Designing a minibinder for a DUF559 domain-containing protein

The target is a bacterial DUF559 domain-containing protein.

Target sequence: MKRKVILPYNPKLKEVARRLRKSSTLSEVLLWRYLKGKKVLGYDFDRQKPIDNFIVDFFCNELMLAIEIDGVSHENKNEEDRIRQSKLESLGVKFLRFYDSEIKKNIQGVLWVIEDWIRKRKDEPTPDPSQEGNFKRHSPFAKEE

Starting binder sequence: EFSEEELEEILEVIIEMYKESDMTKEEFLEWFQEILKEIGPSSESDKKLEKLFEEYKEWLDSQ

The predicted pose of the binder on its target:
């Protein structure tokens, strides 16, 4: 029998997540257009997913992948954001982060990065989650070696 | 900014998100106005999306 990783979450966040789904930003709508319905390589993404004491913008449980959109309103929370991401990474969550402007101005590049990330995971042994944690932003134009 | 085809797809996603939620009609209209604000008040995309939404609303009411 195959064990599914079950990530704990604070049940009080269920209502908060429900409210967040009612106030999605334009960038969340734009990205969801492509993530919904398993359209990105067949993977199932949830919006506003509670994990531990936090809520992530988009999450695929099979990949343990959180995709986050960084907006101007988050620029003053760098330390709290690092603590949040470190905690979630300790639970096995992996992160891709994009600026709001990248979503609005270059959605195809964003999708390329997401798909490239997924393809590399399918072709590799399952990595130790503690080795995947870093705070570098992923840009559609970065990492072309 | 968005083509007409892109705006149609955006509206379809917005409506689908509304149908999958427990949003009231009031909550949905407030949210839709926030989306229009992000597109750019008085932009051509804003006007086109609002027009497409009104057409959808008329179609829905005629069912």
């Amino acid at each position: 029998m195959k064990r599914k990783v079950i990530l704990p979450y604070n049940p009080k966040l269920k209502e908060v997540a429900r409210r967040l789904r009612k106030s999605s930003t334009l960038s969340e709508v734009l990205l969801w257009r492509y993530l919904k319905g398993k359209k990105v390589l067949g993977y199932d993404f949830d919006r506003q997913k509670p994990i531990d004491n936090f809520i992530v913008d988009f999450f695929c449980n099979e990949l343990m992948l959180a995709i986050e959109i960084d907006g101007v309103s988050h620029e003053n929370k760098n330390e709290e954001d690092r603590i949040r991401q470190s905690k979630l990474e300790s639970l096995g969550v992996k992160f891709l982060r994009f600026y709001d402007s990248e979503i609005k101005k270059n959605i195809q590049g964003v999708l390329w990065v997401i798909e490239d990330w997924i393809r590399k995971r399918k072709d590799e042994p399952t990595p130790d989650p503690s080795q995947e944690g870093n705070f570098k932003r992923h840009s559609p134009f970065a990492k072309e070696e | 900014e968005f083509s007409e085809e892109e705006l149609e797809e955006i509206l379809e996603v917005i409506i689908e998100m509304y149908k999958e939620s427990d949003m009231t009609k009031e909550e949905f209209l407030e949210w839709f106005q926030e989306i229009l604000k992000e597109i750019g008040p008085s932009s051509e995309s804003d006007k086109k999306l609002e027009k497409l939404f009104e057409e959808y609303k008329e179609w829905l009411d005629s069912q």

All structures here are predicted, and each verdict on binding is computed from the modelled interface rather than measured.

What happens when the binder takes D22Y+W31V, one change in a loop and the other in helix 2? The design ranks far worse than the start, which remains the baseline. Binder D22 originally forms salt bridges with target R18 and K22, while binder W31 lies against target S23, S24 and V29 and hydrogen-bonds to the S24 backbone. The variant cannot be placed reliably on the target. Losing either the charge or the large ring could be responsible, and this step cannot separate them.

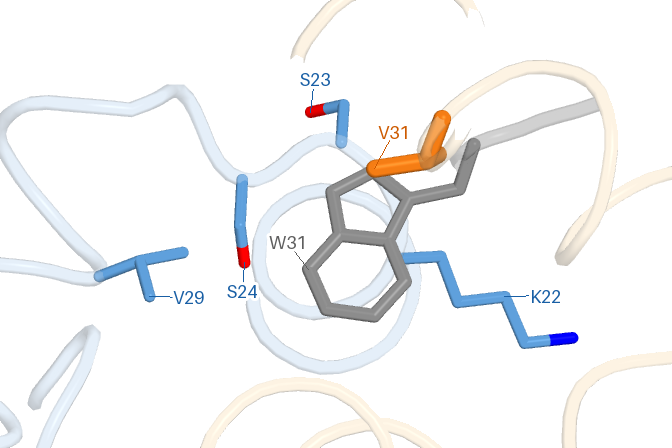
Binder change W31V, with the old side chain in gray, the new one in orange, and target K22, S23, S24 and V29 in blue. In every panel, a dashed line is a polar contact in that particular model; the text follows the consensus of the predictions, so the two can differ.

How does D46S, in the binder's helix 3, fare? It ranks better and becomes part of the baseline. Neither the aspartate nor the serine keeps a consistent contact with the target, so the contacts do not explain the gain.

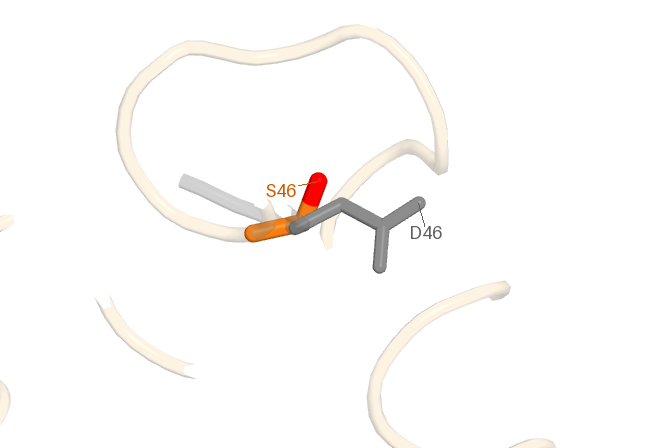
Binder change D46S, with no target residue near enough to be drawn.

What does E16W do in helix 1? It is predicted to be tolerated, ranking about level with the baseline, and is not kept. Binder E16 rests against target K36 and forms a salt bridge with it. Tryptophan gives up the charge pairing but still touches K36 and also reaches target W32, so the added packing may make up for the lost attraction.

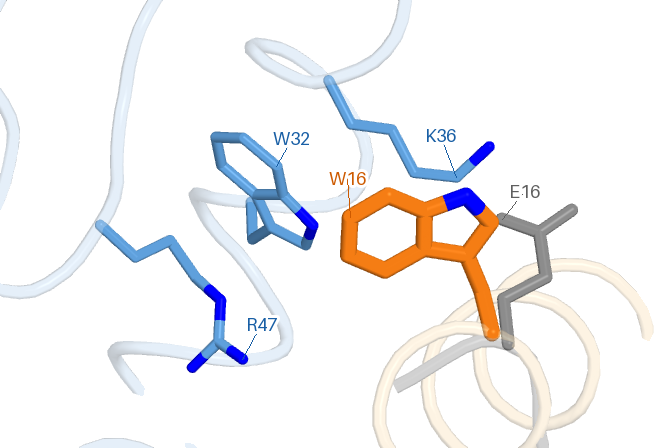
Binder change E16W beside target W32, K36 and R47.

Where does E9N+W31F, spanning helices 1 and 2, leave the design? It underperforms the baseline in silico by a wide margin and is dropped. At binder position 9, a salt bridge to target R33 becomes a simple contact. At position 31, phenylalanine meets target T25 in place of the tryptophan's partners and makes no backbone hydrogen bond. Binder D22 also loses its bridge to target R18. Either change could contribute to the decline.

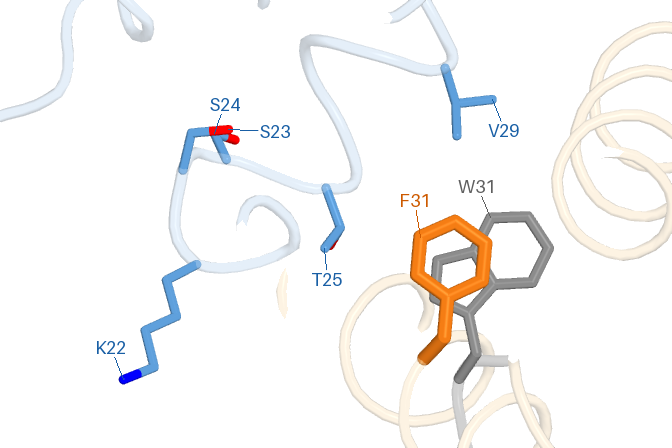
Binder change W31F among target K22, S23, S24, T25 and V29.

How does helix 1 respond to E6D+E16L? The pair is predicted to be tolerated, with no real gain, so the baseline stands. Binder E6 only grazes target R33, whereas D6 forms a salt bridge with it, and binder E9 now rests against that arginine too. Binder L16 stays in contact with target K36 but cannot pair with its charge. The new bridge may offset the lost one, or neither may matter much.

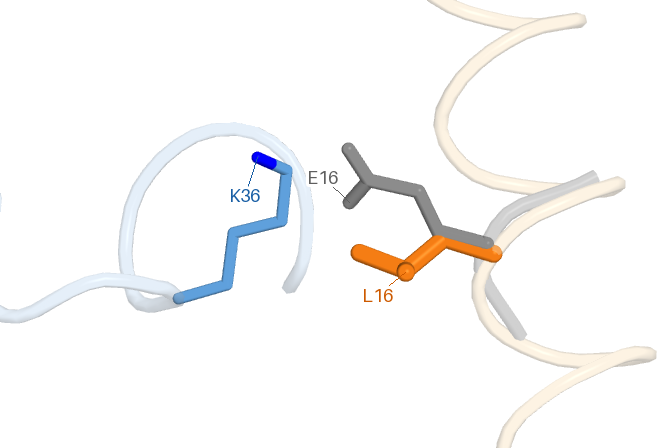
Binder change E16L next to target K36.

What about W31F on its own? It is predicted to weaken binding greatly and is discarded. Phenylalanine still touches target S24 but loses target S23 and V29, along with the hydrogen bond to the S24 backbone. Tryptophan offers a broad double ring and an NH that can donate to a backbone carbonyl, while phenylalanine is smaller and has no such donor. With the change isolated, it appears that being aromatic is not enough here, and W31F could by itself account for the result of E9N+W31F.

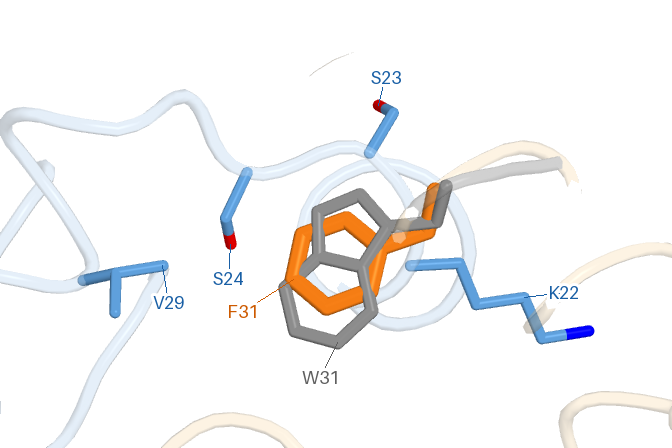
Binder change W31F with target K22, S23, S24 and V29.

What follows from E9L in helix 1? The design ranks worse, and the baseline keeps its glutamate. Leucine can lie along target R33, but the salt bridge that binder E9 makes with it is gone. This suggests that the position is useful for its negative charge, which nonpolar contact with the arginine does not replace.

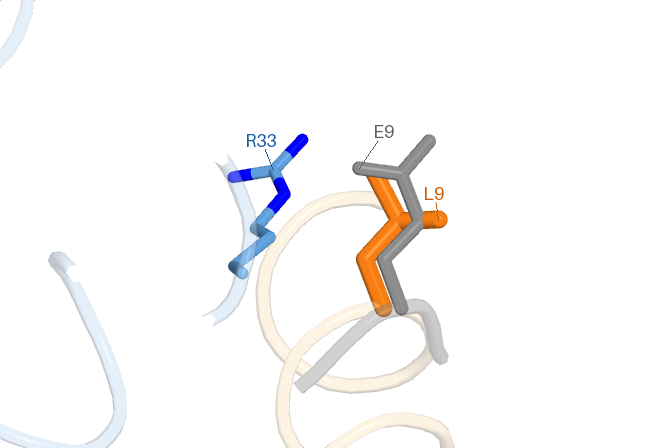
Binder change E9L beside target R33.

How does M23E+E38W, in the loop and helix 2, compare with the baseline? It is predicted to be severely damaging and is left behind. Binder residue 23 touches target K22 as either methionine or glutamate. Binder E38 sits against target T25 and L26, hydrogen-bonds to the L26 backbone and forms a salt bridge with target K104. Tryptophan covers target S24, T25 and L26 but makes neither polar interaction. Their loss is a plausible cause, although M23E may share the blame.

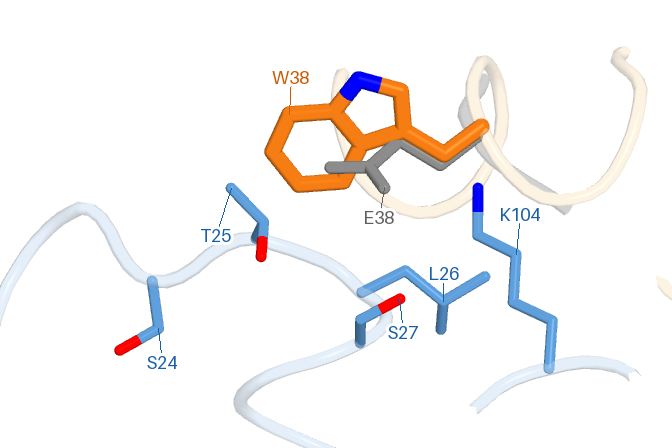
Binder change E38W near target S24, T25, L26, S27 and K104.

What if methionines in helix 1 and the loop are replaced through M17L+M23F? The ranking hardly moves, and the baseline is unchanged. Binder M17 contacts target V29, W32 and R47, of which leucine retains only R47. Binder F23 touches target K22 as the methionine does, and elsewhere binder E38 loses its bridge to target K104. Both positions seem to accept these hydrophobic substitutes, at least together, and the K104 bridge looks dispensable in this setting.

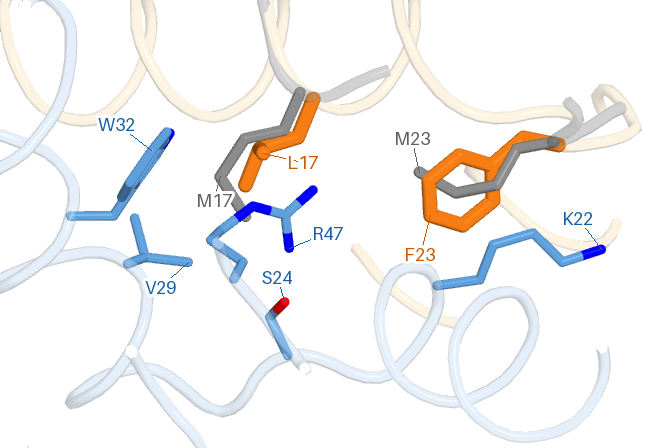
Binder changes M17L+M23F with target K22, S24, V29, W32 and R47.

What comes of D22E+E44A, in the loop and helix 3? This step is neutral in silico and is not adopted. The longer acid at binder position 22 only brushes target K22, giving up the bridges to target R18 and K22. Binder position 44 has no lasting target contact in either form, while binder E38 ends up near the like-charged target D100. The level result suggests that the D22 bridges contribute little.

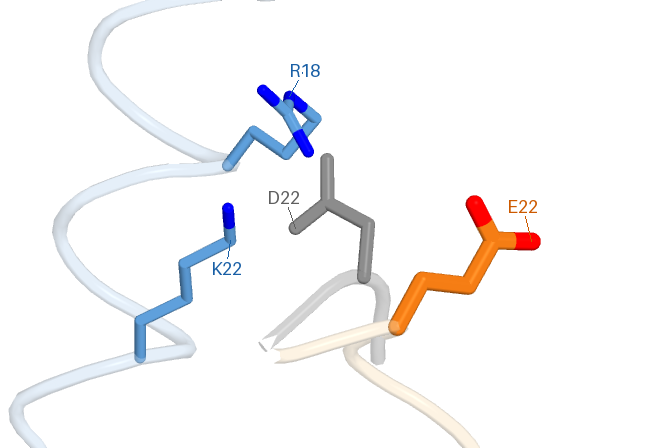
Binder change D22E near target R18 and K22.

How do E16L+W31F behave together? They rank far worse than the baseline, and neither is retained. Binder L16 touches target K36 without a salt bridge, and binder F31 meets target T25 and V29 without the hydrogen bond to target S24. The binder also shifts, so its D22 loses the bridge to target R18, and its M23 and E27 lose their interactions with target K22. Since W31F alone does comparable harm, it is the likely cause.

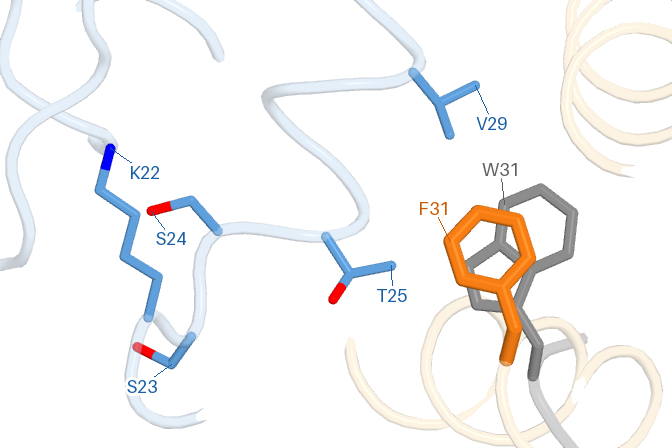
Binder change W31F alongside target K22, S23, S24, T25 and V29.

What is the effect of E6Q+V13Y in helix 1? The pair is predicted to weaken binding sharply and is set aside. Binder position 6 loses only a glancing contact with target R33. Binder V13 fits against target V29, R33 and K36, and tyrosine keeps these while adding contact and a hydrogen bond with target W32. Binder E20 gains a bridge to target K36, but binder M17 leaves target R47 and binder E38 approaches target D100. The bulky ring may disturb the surrounding fit, though it is not tested alone.

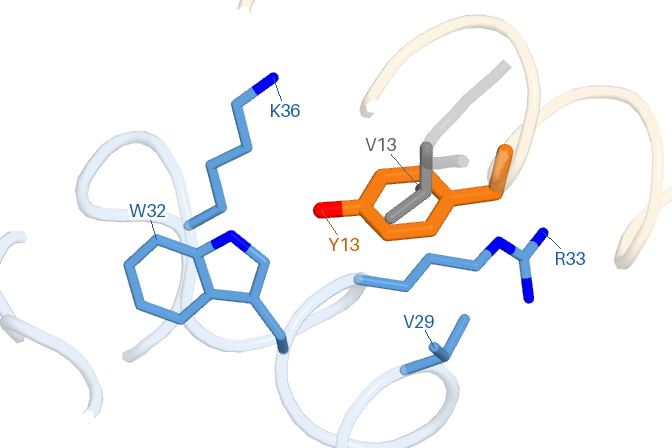
Binder change V13Y among target V29, W32, R33 and K36.

How does helix 2 handle W31D+E38L? The design underperforms heavily in silico, so the baseline holds. No dependable binding arrangement emerges, leaving no new contacts to interpret. The original side chains hydrogen-bond to the backbone of target S24 and L26, and removing both probably costs the binder its hold on that stretch.

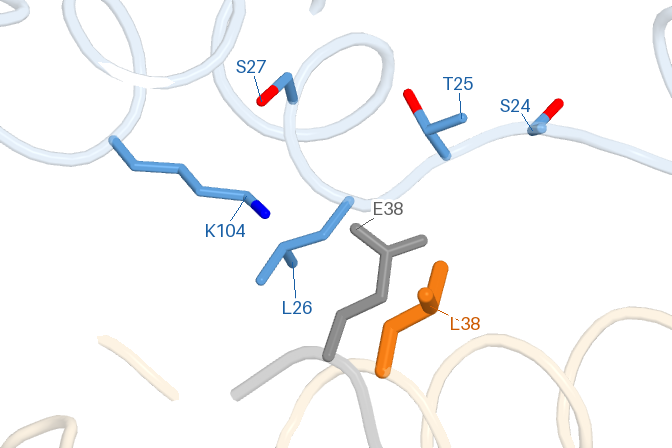
Binder change E38L with target S24, T25, L26, S27 and K104.

What does reversing a charge with E38R do? It is predicted to be damaging and is not carried forward. Arginine still touches target L26 but loses the contact with target T25, the backbone hydrogen bond and the bridge to target K104. A carboxylate can accept a hydrogen bond from a backbone NH and attract a lysine, and arginine's side chain does neither. Because M17L+M23F loses the bridge without penalty, the hydrogen bond and local fit may matter more.

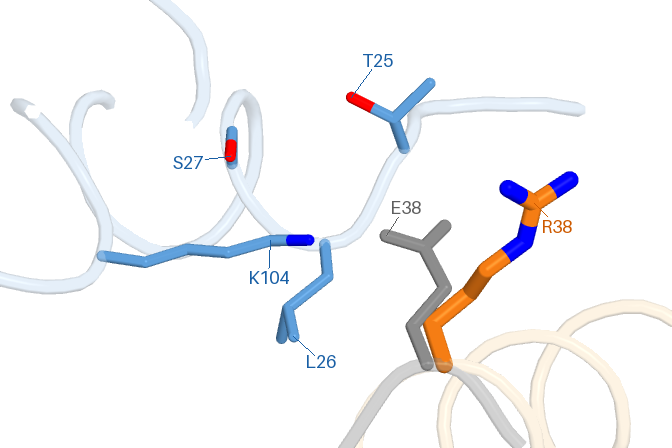
Binder change E38R beside target T25, L26, S27 and K104.

Where does E9D+D22N, in helix 1 and the loop, rank? It comes out about even with the baseline and does not replace it. Binder D9 is shorter than glutamate but preserves the salt bridge with target R33, consistent with charge being what counts there. Binder N22 loses the bridges to target R18 and K22 and only skims the lysine, again suggesting that they are expendable.

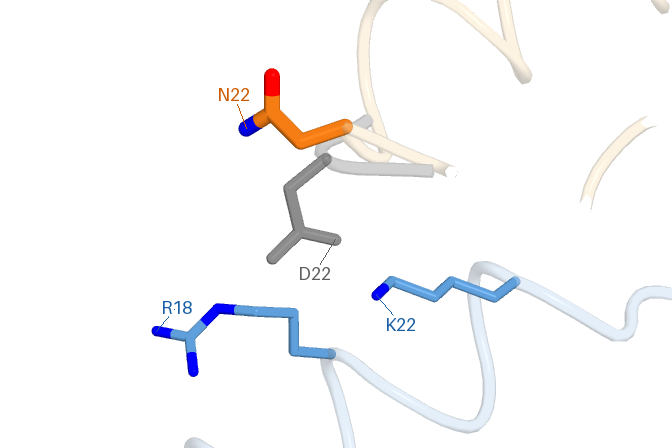
Binder change D22N near target R18 and K22.

How does M17Y in helix 1 turn out? It ranks worse, so methionine stays. Tyrosine keeps the contacts with target V29, W32 and R47, adds target S24 and hydrogen-bonds to the backbone of target E28. Binder E9 and I10 also settle against target R33, and binder E16 hydrogen-bonds to target W32. These gains do not explain the decline. One possibility is that a rigid, polar-tipped ring suits this space less well than methionine or leucine.

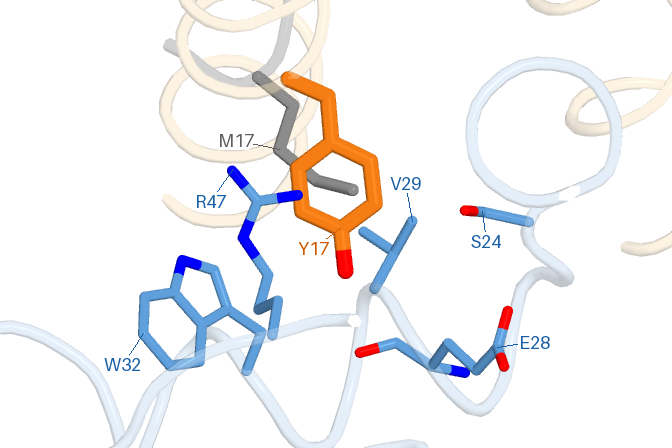
Binder change M17Y among target S24, E28, V29, W32 and R47.

What results from E16I+I39V, in helices 1 and 2? The pair underperforms in silico and is rejected. Binder I16 loses the salt bridge to target K36 and scarcely reaches that residue, unlike the tryptophan and leucine tried there. Binder V39 still contacts target L26, though with a smaller side chain than isoleucine. Reduced packing at either site could be responsible.

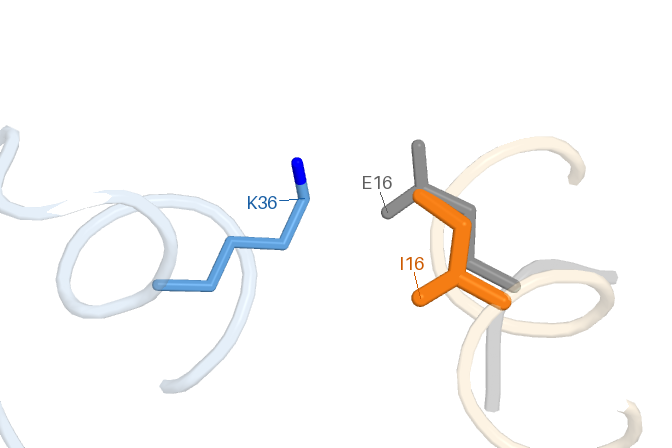
Binder change E16I next to target K36.

What does S21D+E34N, also in helices 1 and 2, bring? It is predicted to be advantageous and joins the baseline. Binder S21 has no persistent target contact, but aspartate rests against target R21 and forms a salt bridge with target R47. Binder position 34 makes no regular contact before or after. Placing an acid by these arginines is the likelier source of the gain, although neither change is tested separately.

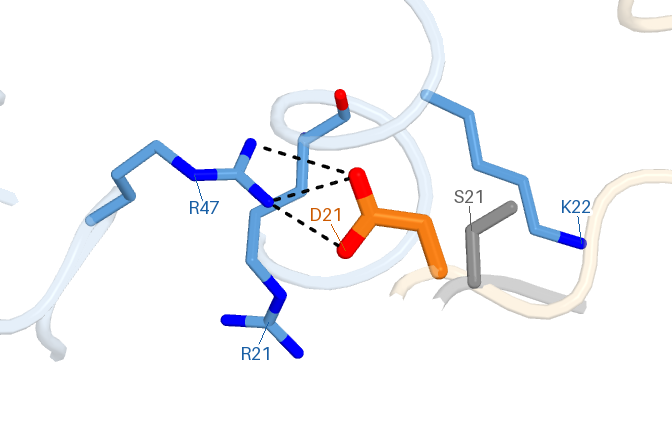
Binder change S21D with target R21, K22 and R47.

The best design overall carries S21D+E34N+D46S. It ranks far better than the start, and its interface is predicted with confidence.

Final binder sequence: EFSEEELEEILEVIIEMYKEDDMTKEEFLEWFQNILKEIGPSSESSKKLEKLFEEYKEWLDSQ

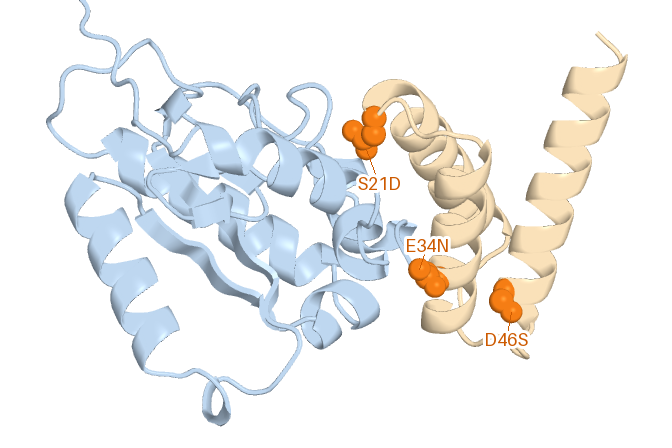
The final complex, with the target in pale blue, the binder in pale orange and the side chains that differ from the start as orange spheres.

The predictions favor a binder that engages the target's backbone from S24 to L26. The clearest requirement is tryptophan at binder position 31, combining broad packing with a hydrogen bond, since even phenylalanine falls far short. Glutamate is favored at binder position 38, where it bonds to the backbone of target L26 and reaches target K104.

Around these, the favored design has hydrophobic residues of moderate size, with binder V13 and M17 against target V29, and binder I35 and I39 against target L26. Binder F2 and I10 cover target L30, although they, like I35, are never varied. Acids suit the target's basic residues: glutamate or aspartate at binder position 9 for target R33, and probably aspartate at 21 for target R47. Binder E27 pairs with target K22 but is untested, while the bridges from binder positions 16 and 22 appear replaceable.

The predictions argue against replacing binder W31, removing the charge at 9, reversing it at 38, or putting tyrosine at 17 and probably at 13. At those last positions, a larger side chain adds contacts while the design ranks worse, so fit seems to matter more than extra contact.